Ranking nanobody variants against cytochrome c oxidase assembly factor 7

The surface this nanobody covered on cytochrome c oxidase assembly factor 7 from Strongyloidoidea was mostly helical, with a few connecting loops and a mix of hydrophobic, polar and charged side chains. All structures and binding effects here were computed rather than measured, so they may be mistaken.

Target sequence: MFFNSKPSKEEFEKIQEERREYVKNIGIEYRYGCYEEKRPDSCHLLGEYMETIEQNFDKSYRLFKENCLTRNYPRSCYKYANYRISGTKETPEKMEELIDPFKIACDANLPPGCSTLGLIYWNGEEGRLPDPKLAVKYMERACELEDPSACFRLSNWYRISEEDHTNNKQASNLGYVPKDVEKALSFAKRACDLGDPNGCINLSLMYRGKDGFPLDMEQSNIYANKAKEIIELAKKANLGTGFTGH

Starting nanobody (VHH): QVQLVESGGGLVQAGGSLRLSCAASGFTTIDYRMAWFRRAPGKEREFVAAIRSYRGSTFYTDSVKGRFTISRDHAKNTVSLQMNSLRPEDTAVYYCAARAYDSPGNLSSYKRWWGQGTRVTVSA

Modelled complex:
């Protein structure tokens, strides 16, 4: 019997009512800051409020778009551009239309702005070849800003080798860097140290002789166990969030 | 060199199960948003399930929620679709696809890399 460790039903209901009132008051503050005080940070927060609390995606998108295009607010530029990528709002004809908003986000040290910009340059499209040098530059910036997924992607980019002179047209639109197993290991280790279990998995695989790296089963097992520990910790903290989408 | 190959399709009775597999070469699936689409006879291609890059959150169309499970095996570089409690309306050619960006996208945003498809037939 654990009555002391959990709130009563009445206590839980009161806590939830206080939280609902707090959330309403925040929305009032954001509206005042955005519409009356014209503050870009308040307009951004209002956009996030509309998105998460009101689930009004049309208003949220318009707030992010206006705040990006008229005020160059970096977090709004990231949100605006990401809505467009999703294909739910004003789908771009070409991804280079989104370079400017992602660059504004990246210049303000928002790691996902840098990594997405890197992906635009890595993944060419009809009429635009990949730019691997720029792709790596921006992905390295995201990794430097401690985005574990960016470090992990760099480890994969340096593991992939292009062995053949034969090419299919789909492959010609993908970025390429010469294989560099030492860089791949270094970026995988940084991803692992930043808490990305996939970086730890890459290290474990590489120490099993994958990609031509020297065999070291002791190190392989150490990093495999570290990945398991990170995954298990994430499962205990997991709060599912469901989206419908493609 | 960049290729997606689906497998695991076949004929199954209603209520049965199948596991589809998508093997990738030339890129690592965990760096991409991977999805399954299907085309039923006489219909347009429709979204079935997706798994986001890196973190692996999953998304499903309403008609398959609770019955289908998408998963990724990074070590094998594969994505799978476990299909349980199959119904005749699940009969379709199932396609594996990749998207470079992790946000949801429409069908055209996946057209870069597609598999050839694997046929699933569910008999009454």
């Amino acid at each position: 019997m654990f009555f002391n460790s959990k709130p009563s039903k009445e206590e839980f209901e009161k806590i939830q009512e206080e939280r609902r009132e707090y959330v309403k008051n925040i929305g009032i503050e954001y509206r005042y800051g955005c519409y009356e005080e014209k503050r870009p940070d308040s307009c951004h927060l209002l956009g996030e409020y509309m998105e998460t609390i009101e689930q009004n995606f049309d208003k949220s998108y318009r707030l992010f778009k206006e705040n990006c295009l008229t005020r160059n607010y970096p977090r709004s530029c990231y949100k605006y551009a990401n809505y467009r990528i999703s294909g739910t709002k004003e789908t771009p004809e070409k991804m280079e239309e989104l370079i400017d908003p992602f660059k504004i986000a990246c210049d303000a040290n928002l790691p996902p702005g840098c990594s997405t910009l890197g992906l635009i340059y890595w993944n060419g499209e009809e009429g635009r070849l990949p730019d691997p040098k720029l792709a790596v530059k921006y992905m390295e910036r995201a990794c430097e800003l401690e985005d574990p997924s960016a470090c992990f992607r760099l480890s994969n980019w340096y593991r992939i080798s292009e062995e053949d002179h034969t090419n299919n047209k789909q492959a010609s639109n993908l970025g390429y860097v010469p294989k560099d197993v030492e860089k791949a290991l270094s970026f995988a280790k940084r991803a692992c140290d930043l808490g990305d279990p996939n970086g730890c998995i890459n290290l474990s695989l590489m120490y099993r002789g994958k990609d031509g790296f020297p065999l070291d089963m002791e190190q392989s097992n150490i990093y495999a166990n570290k990945a398991k520990e990170i995954i298990e910790l994430a499962k205990k903290a997991n709060l599912g969030t469901g989206f419908t989408g493609h | 060199q960049v290729q997606l190959v689906e497998s695991g399709g076949g004929l199954v009775q209603a209520g049965g199960s199948l596991r589809l597999s998508c093997a990738a070469s030339g890129f690592t699936t965990i760096d991409y948003r991977m999805a399954w689409f299907r085309r039923a006879p006489g219909k347009e291609r429709e979204f079935v399930a997706a798994i986001r890059s890196y973190r692996g959150s999953t998304f499903y169309t309403d008609s398959v929620k609770g019955r289908f499970t998408i998963s990724r095996d990074h070590a094998k570089n594969t994505v799978s679709l476990q299909m349980n409690s199959l119904r005749p309306e699940d009969t379709a050619v199932y396609y594996c696809a990749a998207r470079a960006y992790d946000s949801p996208g429409n069908l055209s945003s996946y057209k870069r890399w597609w598999g050839q498809g694997t046929r699933v037939t569910v008999s009454a």

Numbering runs sequentially along each chain, without an antibody scheme. Every mutation was in the binder, and each design was made from and compared with the best one so far, called the reference.

The predicted effect of P104S on affinity was strongly detrimental. Pro104 in CDR3 had only grazed the target's Ile85 and Ser86, yet the serine variant could not be placed reliably on the target. Proline restricts the backbone, so it may have mattered more for the shape of the loop than for direct contact. The start remained the reference.

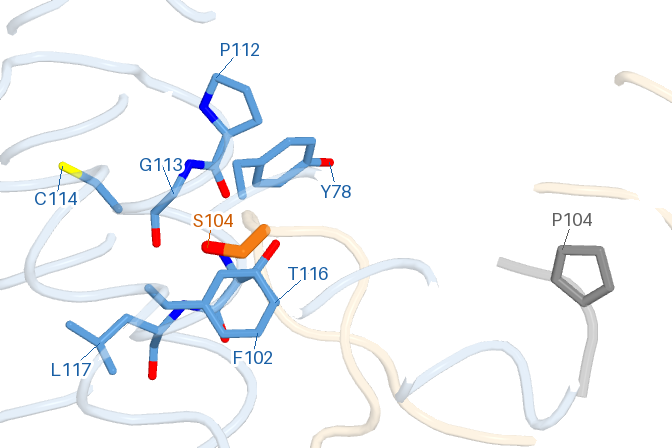
P104S laid onto the reference pose, with the old side chain gray, the new one orange and target residues, including Tyr78, Pro112 and Thr116, blue. The close-ups each come from a single predicted structure, whose polar contacts are dashed; a bond that most other predictions lack is treated as absent in the text.

Modelled binding improved after Y101F, and this design became the reference. Tyrosine and phenylalanine at this CDR3 position both sat against the target's Ile85, Met95, Leu119 and Ile120. That hydrophobic patch offers little to a hydroxyl, so removing it probably made the ring cheaper to bury. Elsewhere, binder Tyr54 gained a hydrogen bond to target Asp196, while binder Ile30 lost contact with target Asn198.

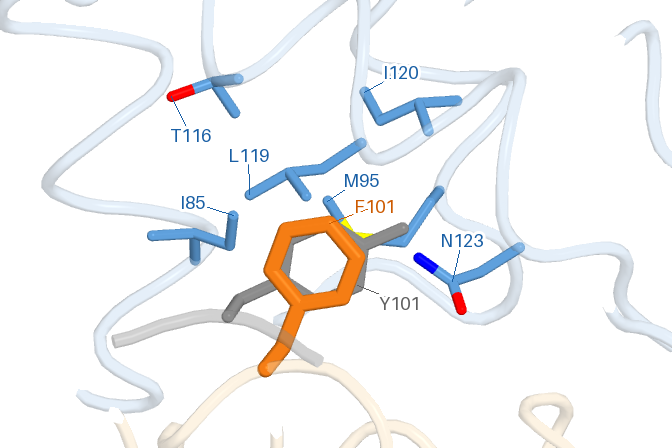
Y101F among target residues Ile85, Met95, Leu119 and Ile120.

With D31S and L107I, the binder was expected to bind far less tightly. Asp31 in CDR1 had formed a salt bridge and a backbone hydrogen bond with target Arg153, plus a hydrogen bond to target Asn156. Leu107 in CDR3 had no stable contact. Losing the charge opposite Arg153 seemed the likelier cause, but the mutations came together and the variant gave no dependable pose to inspect. Neither was kept.

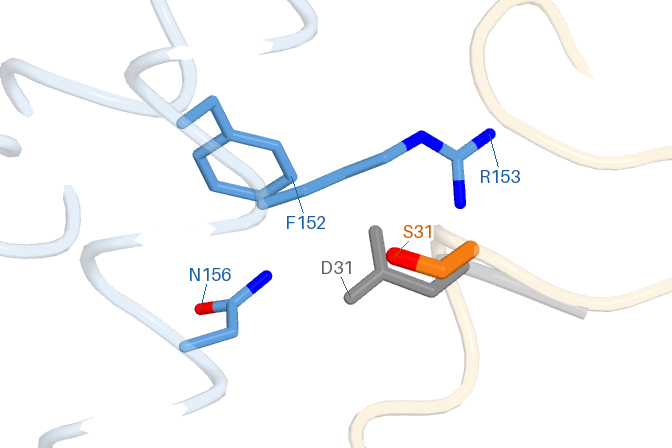
D31S overlaid on the reference pose beside target Phe152, Arg153 and Asn156.

The computed effect of G26L with Y32E, both in CDR1, was severely detrimental, and the pair was dropped. Gly26 had brushed target Ile160 and Leu174, and Tyr32 had hydrogen bonded to target Asn123. No clear binding mode emerged for the variant. Leucine may not have tolerated a backbone shape open to glycine, or glutamate may have failed to replace the reach and bulk of tyrosine.

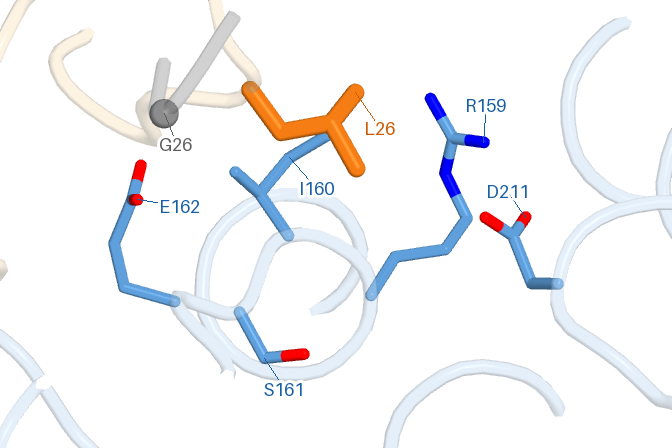
G26L superimposed on the reference pose, with target Arg159, Ile160 and Glu162.

Predicted binding deteriorated sharply after P104L, leaving the reference unchanged. The proline had only a glancing contact with target Ser86, and the leucine variant had no trustworthy placement. A small polar residue and a larger hydrophobic one had now both fared badly here, which supported the inference that CDR3 depended on proline's backbone constraint.

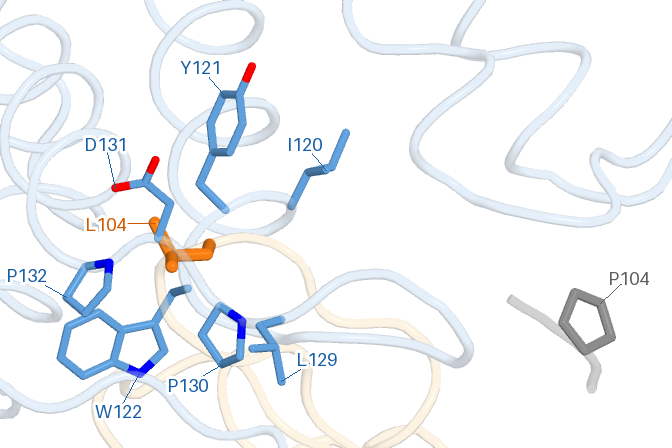
P104L laid onto the reference pose, with target Ile120, Tyr121 and Trp122.

With F101L and S109D in CDR3, the binder was expected to hold the target much less tightly, so both were discarded. Leu101 still reached target Met95 and Leu119 but gave up the ring's contacts with Ile85 and Ile120. Binder position 109 made no lasting contact as serine or aspartate. Leucine probably covered too little of the hydrophobic patch, although an effect of the added charge could not be excluded.

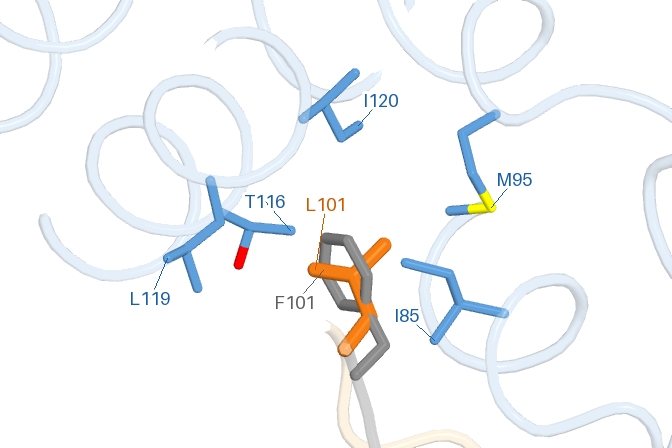
F101L with target Ile85, Met95, Thr116, Leu119 and Ile120.

Y54F with S103Y had a strongly detrimental effect on predicted affinity and was not carried forward. In CDR2, Phe54 stayed against target Ser149 and Phe152 but lost tyrosine's packing and hydrogen bond with Asp196. In CDR3, Ser103 had scarcely reached target Ile85, whereas Tyr103 lay against Asn82, Ile85 and Ser86. The binder shifted, bringing its Ile30 onto target Asn198 and its Phe101 onto target Thr116. The extra packing apparently did not pay for the missing hydrogen bond, the displacement, or both.

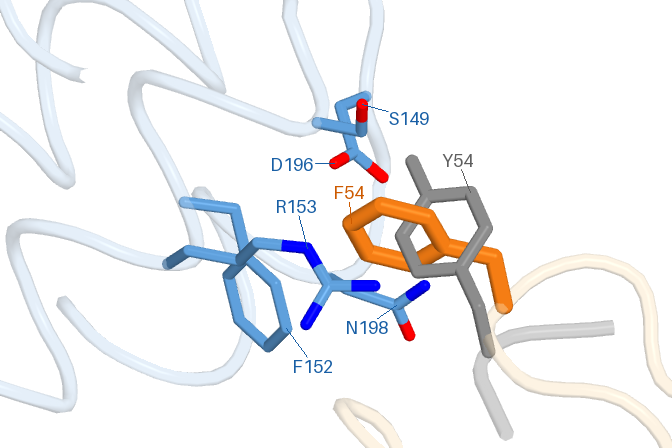
Y54F beside target Ser149, Phe152 and Asp196.

Computed binding deteriorated greatly after Y32F and Y54H, and the reference stood. Binder Tyr32 had hydrogen bonded to target Asn123, and binder Tyr54 to target Asp196 while resting on Ser149 and Phe152. Phenylalanine lacks the hydroxyl, and histidine is shorter than tyrosine, so both bonds may have been lost. The variant's position was too uncertain to confirm that or to divide the blame.

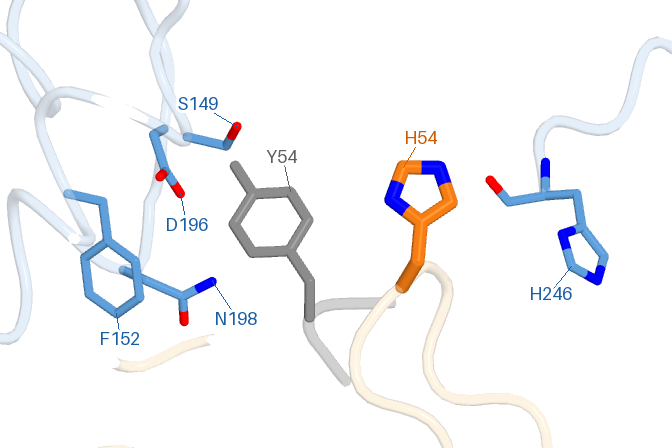
Y54H overlaid on the reference pose near target Ser149, Phe152 and Asp196.

With R52N and N106D, the binder was expected to bind more tightly, and both entered the reference. Arg52 in CDR2 had leaned on the target's terminal His246, while Asn52 made no persistent contact. Position 106 in CDR3 had none before or after, and binder Phe101 lost its packing on target Ile85. The contacts did not explain the gain. Both mutations made the binder's net charge more negative, but any benefit from that remained a guess.

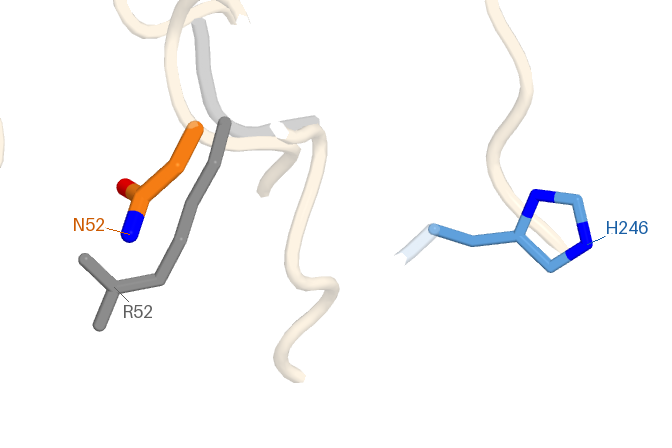
R52N with target His246.

The modelled effect of R55N on affinity was heavily detrimental, so the arginine stayed. Arg55 in CDR2 had only skimmed target Gly245 and His246, and Asn55 had no regular partner. Binder Gln1 even gained a backbone hydrogen bond with target Asp164. These small changes did not account for so large a loss, and the same substitution had been part of a favorable design at position 52.

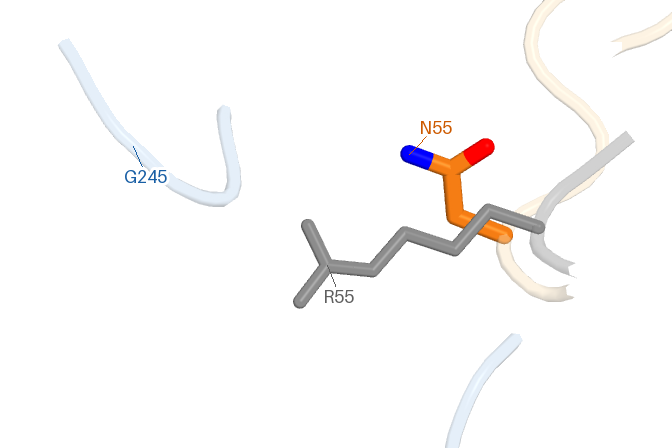
R55N with target Gly245.

Predicted binding improved after T28Y and S109N, making this design the reference. Thr28 in CDR1 had contacted target Asn156 and Ile160, and Tyr28 extended that contact to Arg159. In CDR3, Asn109 gave up a hydrogen bond that Ser109 had made in the preceding reference to the backbone of target Glu93. The pose moved as well. Binder Asp31 gained packing on target Asn156, binder Ser53 a hydrogen bond to target Arg153, and binder Ala75 a backbone hydrogen bond to target Lys210. Meanwhile the binder's Tyr32, Ser103 and Tyr110 lost contacts with target Leu174, Ile85 and Met95, respectively. A broad ring lying along the helix was a plausible source of the gain, though neither mutation was tested alone.

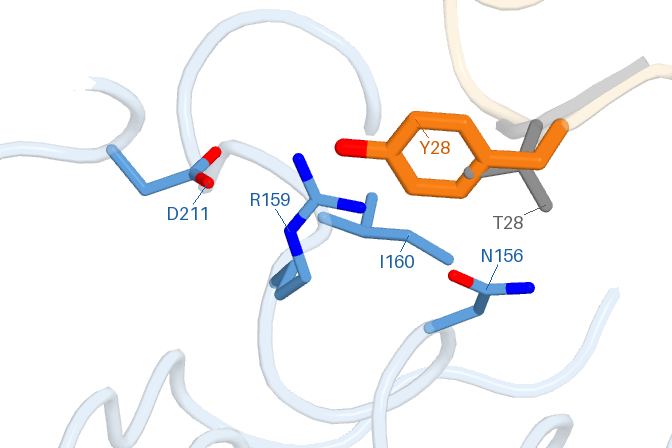
T28Y alongside target Asn156, Arg159 and Ile160.

With Y54S and D102Q, the binder was expected to bind less tightly, and neither was retained. Ser54 merely brushed target Asn198, where tyrosine had covered Ser149 and Phe152 and bonded to Asp196. In CDR3, Gln102 lost aspartate's faint contact with target Ser86. The binder repositioned and picked up contacts through its Asp31, Ser103 and Asn109. However, target Arg153 lost its salt bridge to binder Asp31 and its hydrogen bond to binder Ser53, and binder Arg99 let go of the backbone of target Ile85. Removing the ring may have unsettled the neighboring polar network.

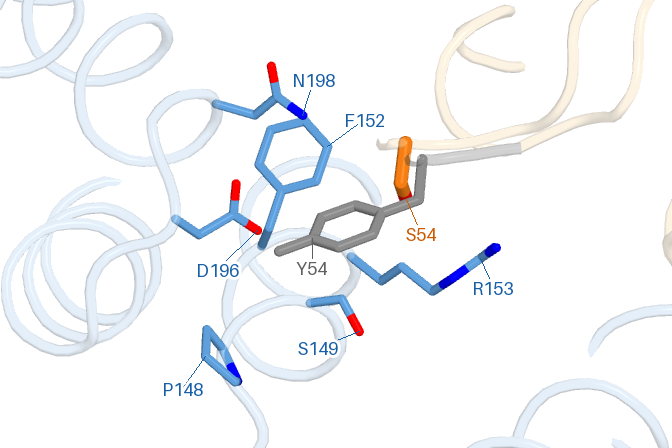
Y54S with target Ser149, Phe152, Asp196 and Asn198.

The predicted effect of A100R with F101T was strongly detrimental, and the pair was set aside. In CDR3, Ala100 had fitted against target Asn123, and Phe101 had spanned target Ile85, Met95, Thr116, Leu119 and Ile120. The variant found no convincing arrangement on the target. Arginine may have been too bulky for alanine's place, and threonine was probably too small and polar to replace the ring.

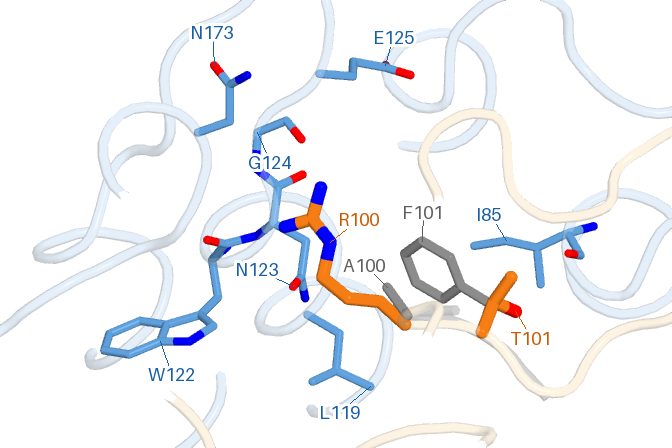
A100R and F101T laid onto the reference pose, with target Ile85, Leu119, Trp122 and Asn123.

Modelled binding deteriorated steeply after Y28M and A100V, so the reference was kept. Tyr28 had rested on target Asn156, Arg159 and Ile160, and Ala100 on target Asn123, but the new residues' contacts could not be assigned reliably. Flexible methionine may have been a poor substitute for a flat ring. Crowding at position 100 would fit both valine and arginine, although each came with another mutation.

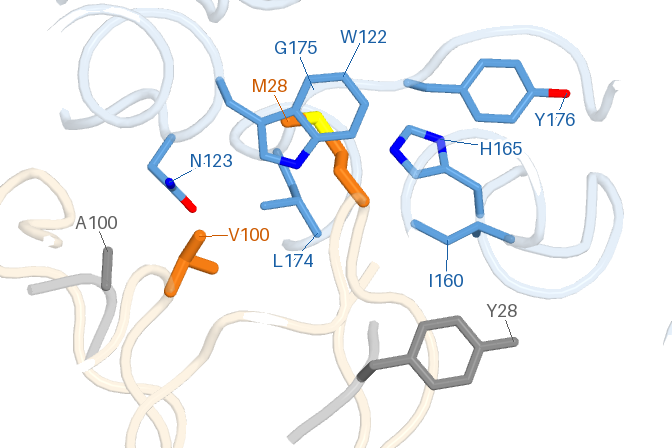
Y28M and A100V superimposed on the reference pose, with target Asn123, Ile160 and Leu174.

The best design overall carried T28Y, R52N, Y101F, N106D and S109N. It was predicted to bind far better than the start, and its interface was modelled with confidence.

Final sequence: QVQLVESGGGLVQAGGSLRLSCAASGFYTIDYRMAWFRRAPGKEREFVAAINSYRGSTFYTDSVKGRFTISRDHAKNTVSLQMNSLRPEDTAVYYCAARAFDSPGDLSNYKRWWGQGTRVTVSA

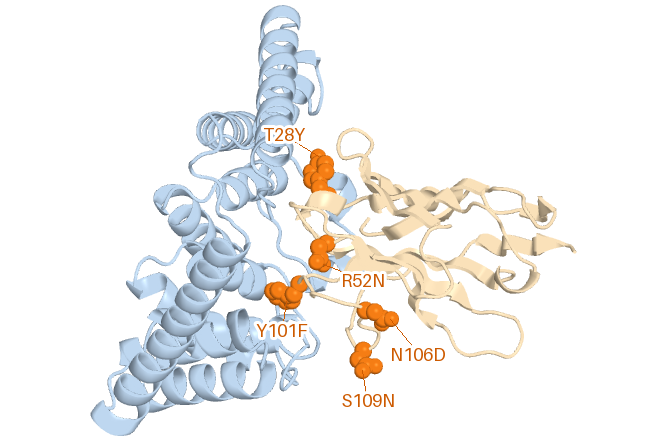
The whole final complex, with the target pale blue, the binder pale orange and the side chains that differ from the start as orange spheres.

Taken together, the predictions favored aromatic side chains matched to their surroundings. At binder position 101 that meant phenylalanine on the hydrophobic patch formed by target Ile85, Met95, Leu119 and Ile120, the only gain isolated by a single mutation. At position 54 it meant tyrosine, with its ring on target Phe152 and its hydroxyl available to Asp196. At position 28 it meant tyrosine along target Asn156, Arg159 and Ile160. Around these rings, the favored binder had an acidic Asp31 facing target Arg153, and a hydrogen-bonding Tyr32 and small Ala100 at target Asn123. Apart from the preference for phenylalanine over tyrosine at 101, these readings rested on paired mutations and were less certain.

The predictions disfavored designs that shrank those rings, removed the hydroxyls at 32 or 54, neutralized Asp31, or added bulk at 26, 100 or 103. They also favored leaving the binder's Pro104 and Arg55 alone, since replacing either was very costly despite how little it touched the target.